Substitutions in a nanobody designed against dihydroneopterin aldolase

The target is dihydroneopterin aldolase, a folate biosynthesis enzyme, from an uncultured Sulfurovum species. The site comprises a helical face and the neighboring C-terminal strand.

Target sequence, possibly a single domain: MTIHIEALTFECIIGILDFERITAQKVVISLQIDYEYVNNNFINYADIISLVERDMIKNKYLLLETALNNLASKLLLEYSQIQTLQLKIMKPDIISNAKVSLSHTFTSK

Starting nanobody: QVQLQESGGGLVQAGGSLRLSCAASGNIFNVLASGWYRQAPGKEREFVAGITSDGSTNYADSVKGRFTISRDNAKNTVYLQMNSLKPEDTAVYYCAVLEPDEDNPDSWTLYWGQGTQVTVSS

Predicted complex (target, then binder):
């Protein structure tokens, strides 16, 4: 089974620039979650969204690399039925003429 | 590869405390995250608490405020401090560690311990 969460949008503190440390900015997050669905063992996508949003807001990440790795670690720990996680974090407003994002694919055995 | 051994389980009265330990040994090079899980009789295994390599923690709602996960990197040991225990906390507790595969650092493996019984009497 695959969960698609597209364009999850909220504001949070993220980035290394001085203004980024004190001013929330828009982030746009996409997730694709391949998981094993057996014996009614589903994943509630609303719980995934809540985890991601709370984690990003609470931790005020400096680097997108750190945010990707920590979110992935928490999701793979909490949802052991996840087989593959694709995660993308976009900072759409940080550069006036480009949309900047970082993504990574995590596989669990 | 990675070997995990839980300890510190036992019988305790409601309102009491226990501290679980999970010692990791074998070919441990880069633990990305560690977690505690529990399974009560007739129920599925559920997540309890997790800690990432940079020390960020996450807890199930049912244990938040009562349980604390911590890590000692020098000993490769993860702890679960359980306070204000309730009969509903009775379960087999498992630790797990998340580590990158040697052959593919983008592939991560979750290694499981054998479990330790926690019984909370009313």

Numbering is sequential along each chain, with no antibody scheme. All structures and changes in binding are computed, and none is confirmed by measurement. Each mutant is made from and compared with the template, the best design so far.

Initially, binder A33, Y37 and F47 gather around L77 on the target helix, CDR2 meets target N70, K74 and E78, and CDR3 pairs backbone to backbone with the strand at target T107 and K109.

The first mutant carries G50S and T57S in CDR2, where G50 grazes target L77 and T57 brushes target K58 and K74. When the pair is modeled, the complex is destabilized. No reliable pose emerges, so I can only suggest that serine crowds a space left open by glycine.

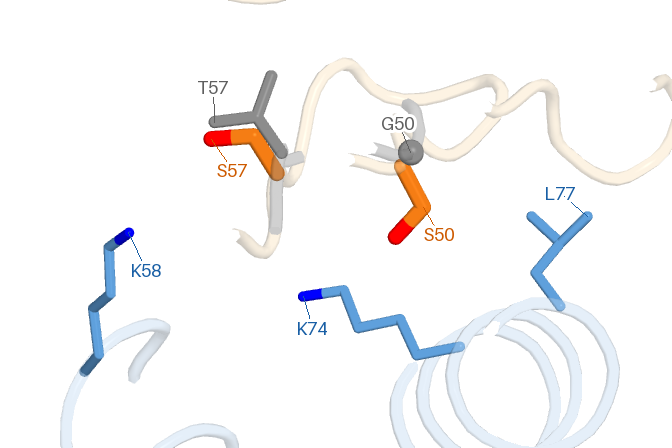
G50S and T57S near target K58, K74 and L77, with old side chains gray, new ones orange and target residues blue. Dashes in these pictures mark polar contacts in a single prediction; the text counts only contacts that most of the models share.

The binder is next altered by D106S and S107T in CDR3. D106 hydrogen-bonds to target H104 and pairs with the backbone of target T107, while S107 lightly touches target T107 and K109. The predicted grip stays about as it was. Position 106 loses its bonds, but the new threonine packs against target T107 and K109, and binder W108 and T109 gain packing, which may compensate. The template stands.

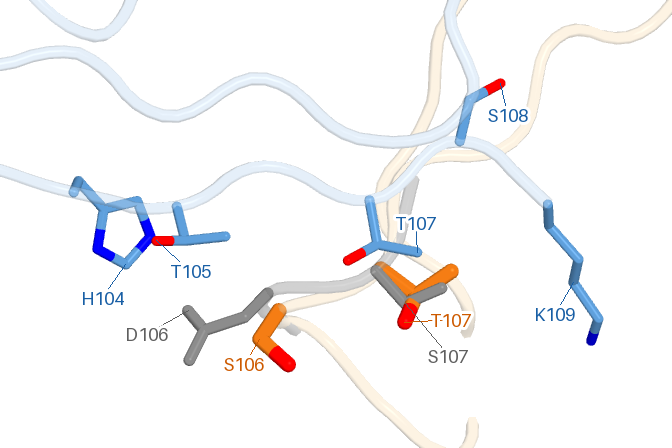
D106S and S107T beside target H104, T105, T107, S108 and K109.

Then come A33L and G35A in CDR1, with D101S in CDR3. A33 rests on target L77, G35 grazes it, and D101 forms a salt bridge with target K109. With these substitutions, the binder is expected to bind far less tightly. It finds no convincing pose, and either crowding around L77 or the missing charge pair could be responsible.

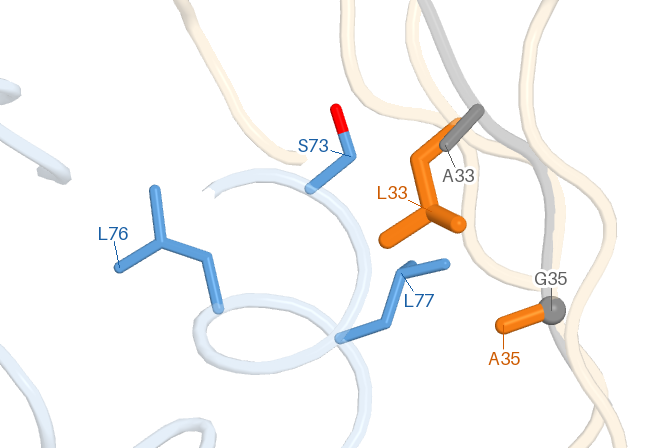
A33L and G35A, overlaid on the template's pose, near target S73, L76 and L77.

G50I replaces the glycine beside target L77, and D106S the aspartate bonded to target H104 and T107. When both are modeled, the complex is strongly destabilized, with no trustworthy placement. Since an earlier mutant tolerates D106S, I suspect the branched isoleucine, though it is not tested alone.

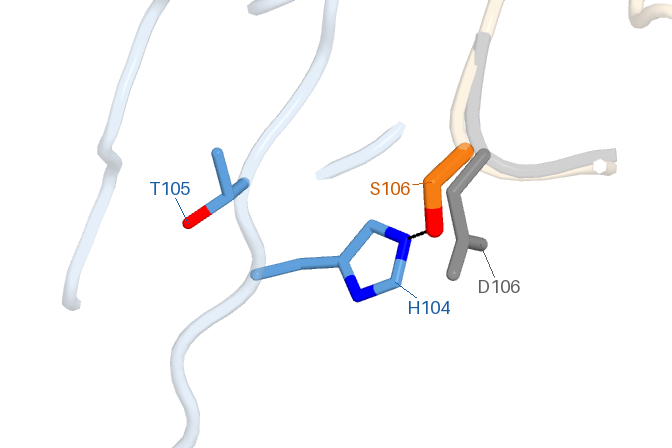
D106S beside target H104 and T105.

Within CDR3, D101Q neutralizes the salt-bridge partner of target K109, and L110G removes a side chain that skims target L77 and S80. The modeled grip loosens. The pose is uncertain, but lost charge attraction and a floppier backbone are both plausible causes.

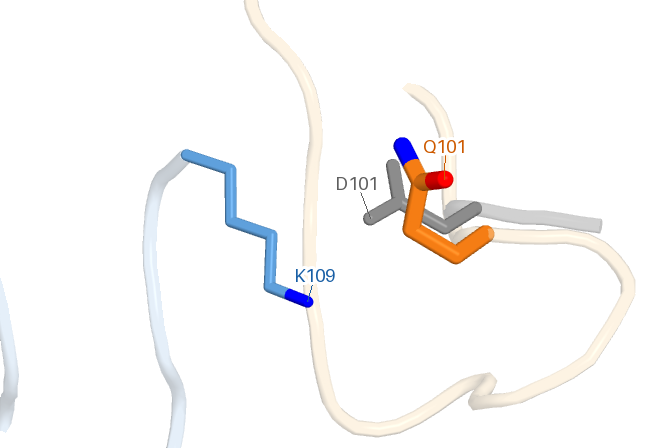
D101Q next to target K109.

G35I and S107P change residues in only light contact, G35 with target L77 and S107 with target T107 and K109. This mutant is expected to bind much less tightly and cannot be placed confidently. Isoleucine may not fit where glycine does, and proline could distort the stretch of CDR3 that pairs with the strand.

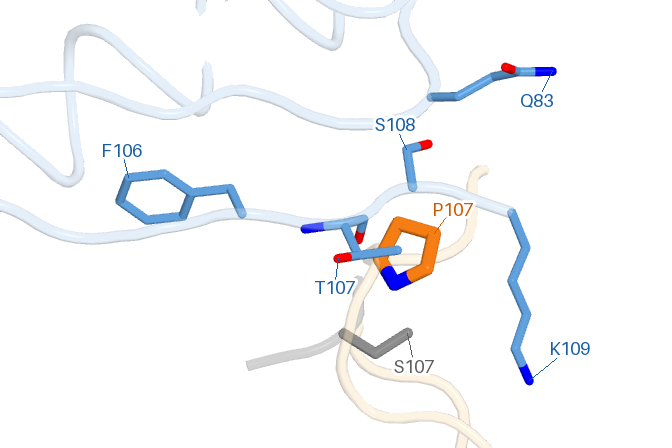
S107P, overlaid on the template's pose, near target Q83 and F106 through K109.

In CDR1, L32I, S34N and G35R replace a leucine just reaching target S73 and small residues at the edge of target L77. Modeling them greatly destabilizes the complex and yields no dependable pose. Every mutant that enlarges G35 fares badly, suggesting little room there, although each carries other substitutions.

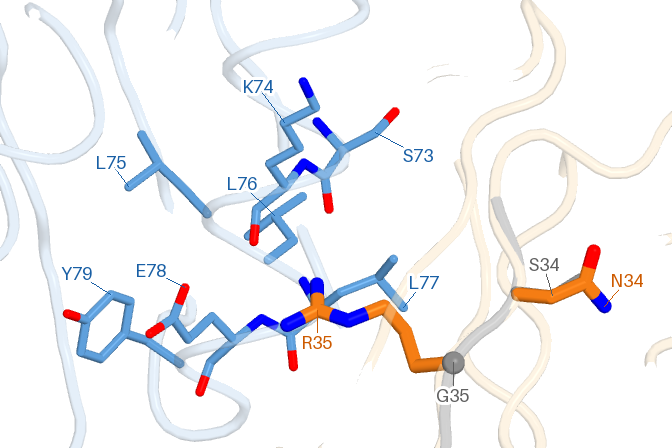
G35R and S34N, overlaid on the template's pose, against target S73 through Y79.

The binder is now altered by L98W and L110V in CDR3, where L98 packs against target S73 and L110 skims target L77 and S80. Its predicted grip is loosened sharply. With no credible pose to inspect, my guess is that the indole is too large for the space against the helix.

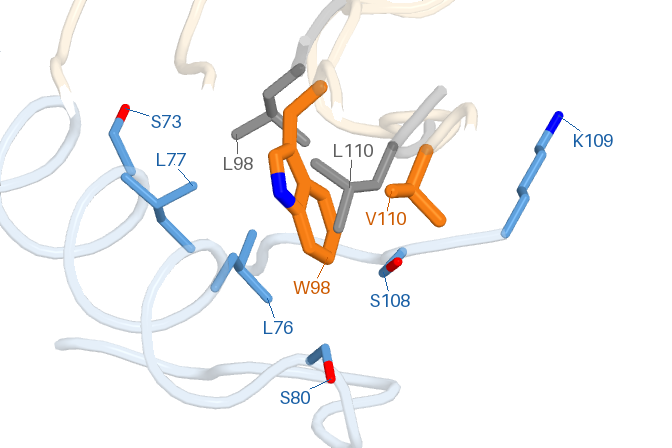
L98W and L110V near target S73, L76, L77, S80, S108 and K109.

The next mutant combines S34L, D106S and W108Y. S34 grazes target L77 and D106 bonds to target H104 and T107. W108 lies against target A72, S73, L76 and F106 while pairing with the strand. The binder is expected to bind more tightly, and this becomes the template.

L34 still only grazes L77. S106 retains the aspartate's bonds and adds one to the backbone of target T105. Y108 keeps the pairing, packs on target L76, F106, T107 and S108, and hydrogen-bonds to the backbone of target I82. Binder L98 also reaches target L76, though binder N58 loses its bond to target E78. A closer fit along the strand may explain the gain, but the substitutions cannot be credited separately.

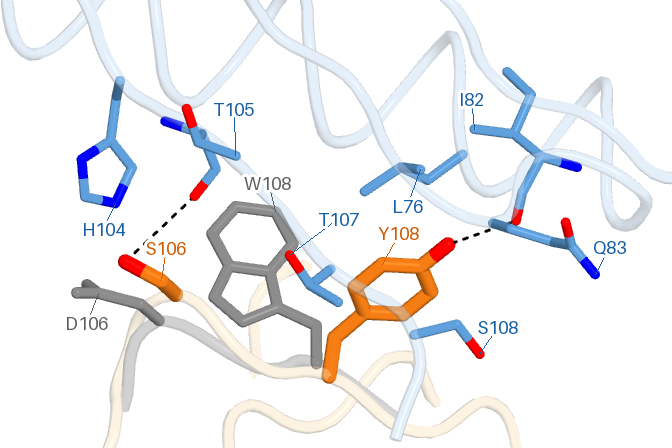
W108Y and D106S among target L76, I82, Q83, H104, T105, T107 and S108.

T52S shortens a CDR2 residue packed on target N70 and K74, and S106Q lengthens the serine bonded to target H104 and T105. When these are modeled, the complex is destabilized. S52 trades its packing for a hydrogen bond to target S73, while Q106 rests on H104 without the serine's bonds to H104 and T105. Binder Y108 loses contact with target L76 and its bond to I82, suggesting a less snug CDR3.

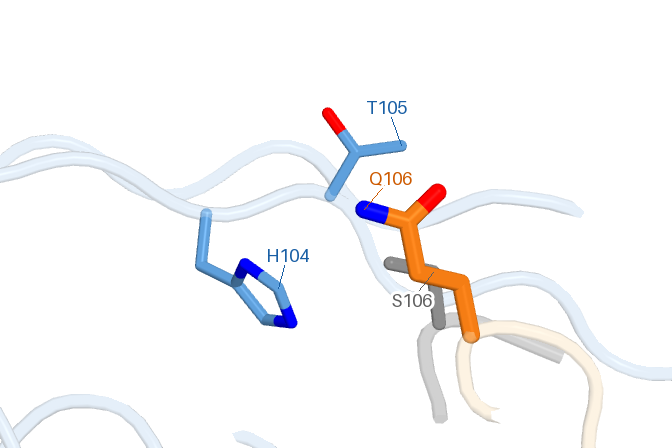
S106Q beside target H104 and T105.

CDR2 is altered by T52Y and N58D, where T52 packs on target N70 and K74, and N58 on K74. The computed grip is essentially unchanged, so the template stays. Y52 spreads over target S73, K74 and L77 and hydrogen-bonds to E78. However, D58 puts a negative charge near that same glutamate, and binder Y108 loses several contacts, so gains and losses may cancel.

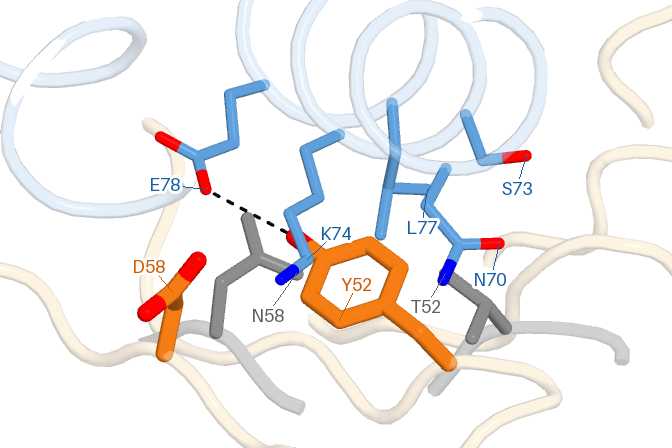
T52Y and N58D facing target N70, S73, K74, L77 and E78.

L32T and L98K make two leucines polar. L32 bonds through its backbone to target S73, and L98 packs on target S73 and L76. Binding is expected to be far weaker, and no clear pose results. Burying a lysine against L76 would be costly, though the threonine may contribute.

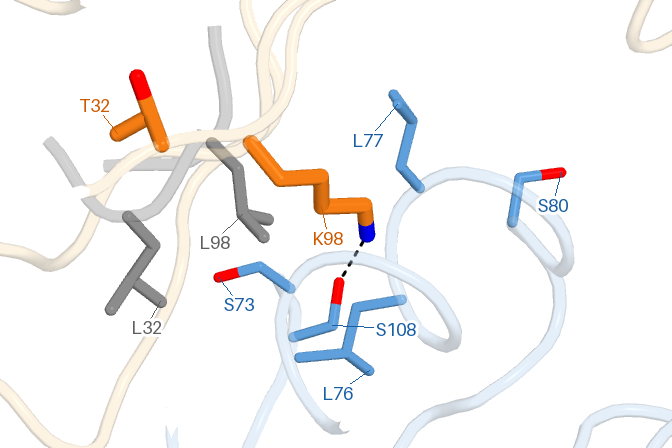
L98K and L32T near target S73, L76, L77, S80 and S108.

D101Y replaces the salt-bridge partner of target K109, and Y108H the ring that lies on target L76 and F106 and bonds to I82. In the model, the complex is severely destabilized and its pose unresolved. The charge pair is necessarily gone, and the smaller, more polar histidine may cover this hydrophobic patch poorly.

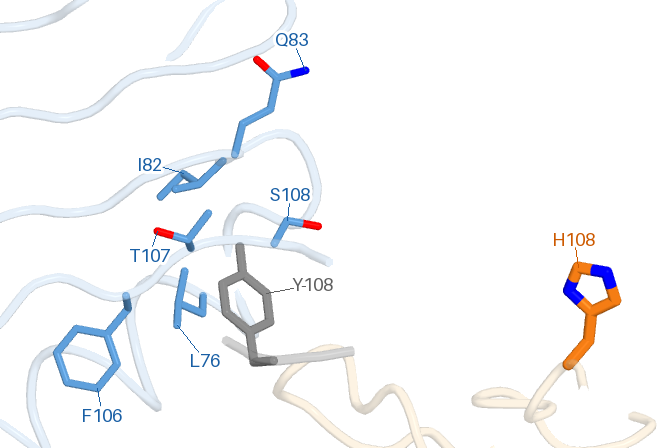
Y108H, overlaid on the template's pose, near target L76, I82, Q83, F106, T107 and S108.

The binder is then altered by T52Y and S107K. T52 sits on target N70 and K74, and S107 against target K109. The predicted grip tightens greatly, and the mutant becomes the template.

Y52 packs on target K74, L77 and E78 and hydrogen-bonds to E78, this time with neutral N58 nearby. Binder Y37 gains bonds to the backbone of target E78 and S80, while binder D54 loses its bond to target N70. Tyrosine suits this surface, offering a ring for the aliphatic parts and a hydroxyl for the carboxylate. K107 only brushes target T107, so the contacts point toward Y52, but neither substitution is isolated.

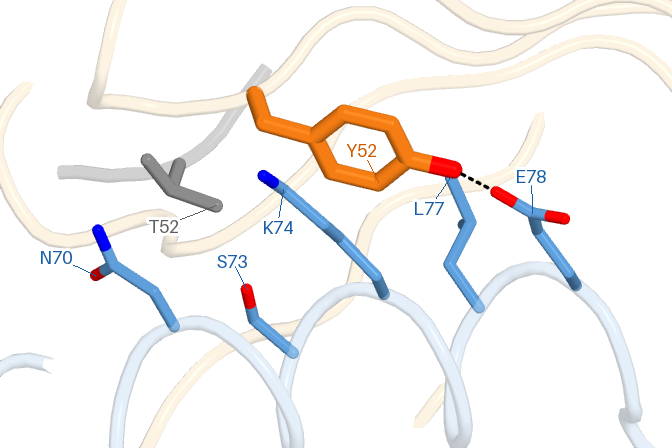
T52Y against target N70, S73, K74, L77 and E78.

In CDR3, Y108T removes the ring on target L76 and F106, and L110I reshapes a leucine now packed on target S80. The binder is expected to bind less tightly. T108 preserves the strand pairing and adds bonds to target T107 and S108, but leaves the hydrophobic patch, and I110 only skims S80. Polar bonds apparently do not make up for the lost packing.

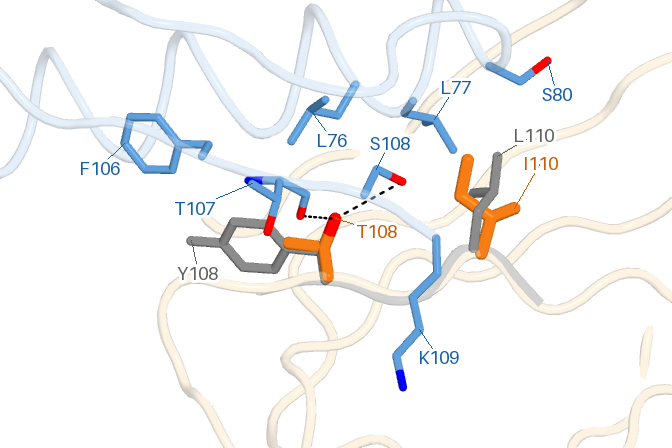
Y108T and L110I near target L76, L77, S80 and F106 through K109.

L32I changes the leucine packed on target S73, and L34S restores the original serine at a position grazing target L77. When they are modeled, the complex is stabilized, and both are carried forward. The new residues touch the same partners, while binder E44 loses a bond to target N39 and binder F47 slips off L77. The contacts do not explain this gain.

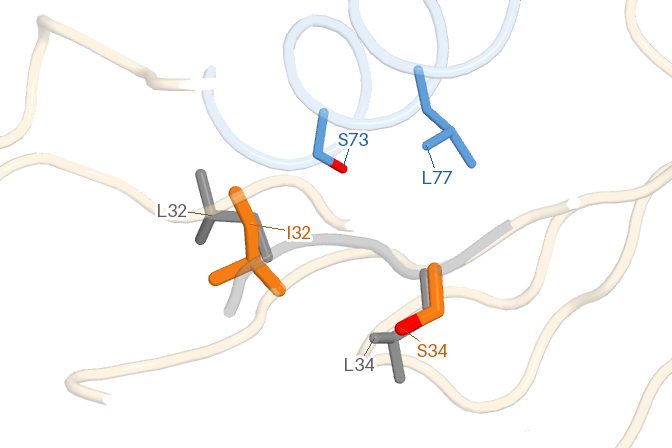
L32I and L34S beside target S73 and L77.

Finally, the binder is altered by S106Q and L110E. S106 bonds to target H104, and L110 packs on target S80 and pairs with the backbone of target K109. The predicted grip loosens. Q106 keeps the H104 bond and adds packing on target F106, whereas E110 loses both the packing and the pairing. That loss seems the likelier cause, although the other mutant with S106Q also falls behind.

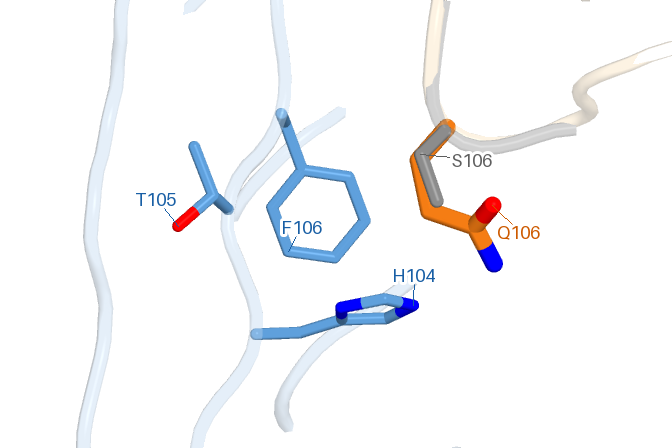
S106Q beside target H104, T105 and F106.

The best design is therefore the template that gains L32I and L34S. It differs from the start by L32I, T52Y, D106S, S107K and W108Y, has a confidently modeled interface, and is predicted to bind far better.

Final nanobody: QVQLQESGGGLVQAGGSLRLSCAASGNIFNVIASGWYRQAPGKEREFVAGIYSDGSTNYADSVKGRFTISRDNAKNTVYLQMNSLKPEDTAVYYCAVLEPDEDNPSKYTLYWGQGTQVTVSS

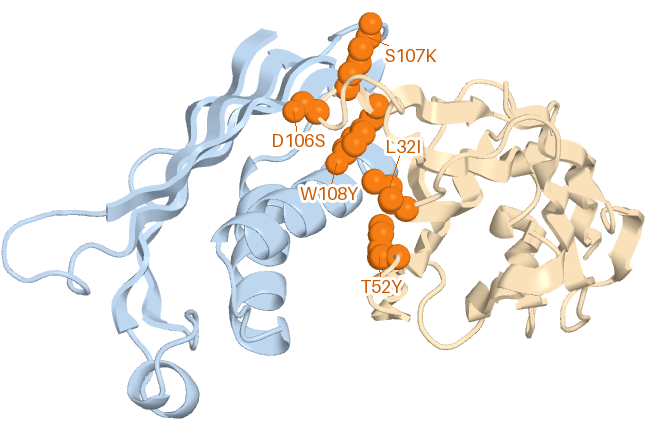
The final complex, with the target pale blue, the binder pale orange and side chains that differ from the start as orange spheres.

For this target, the predictions favor hydrophobic cover on the helix and backbone pairing along the strand. On the helix side, that means binder Y52 over target K74, L77 and E78, neutral N58 beside E78, and Y37 bonding to the target backbone from L77 to S80. Binder I32 and L98 supply moderate aliphatic bulk against target S73, with L98 also on L76. Along the strand, the preferred binder residues are a small polar serine at 106 for target H104, tyrosine at 108 for target L76 and F106, and leucine at 110 for target S80.

The predictions disfavor enlarging binder A33, G35 or G50 around target L77, placing tryptophan or lysine at 98, proline at 107 or a small polar residue at 108, and replacing L110. Every mutant lacking binder D101 also does worse, although its salt bridge is absent from the final model. Because substitutions always come in groups, these preferences are inferences from the combinations tried.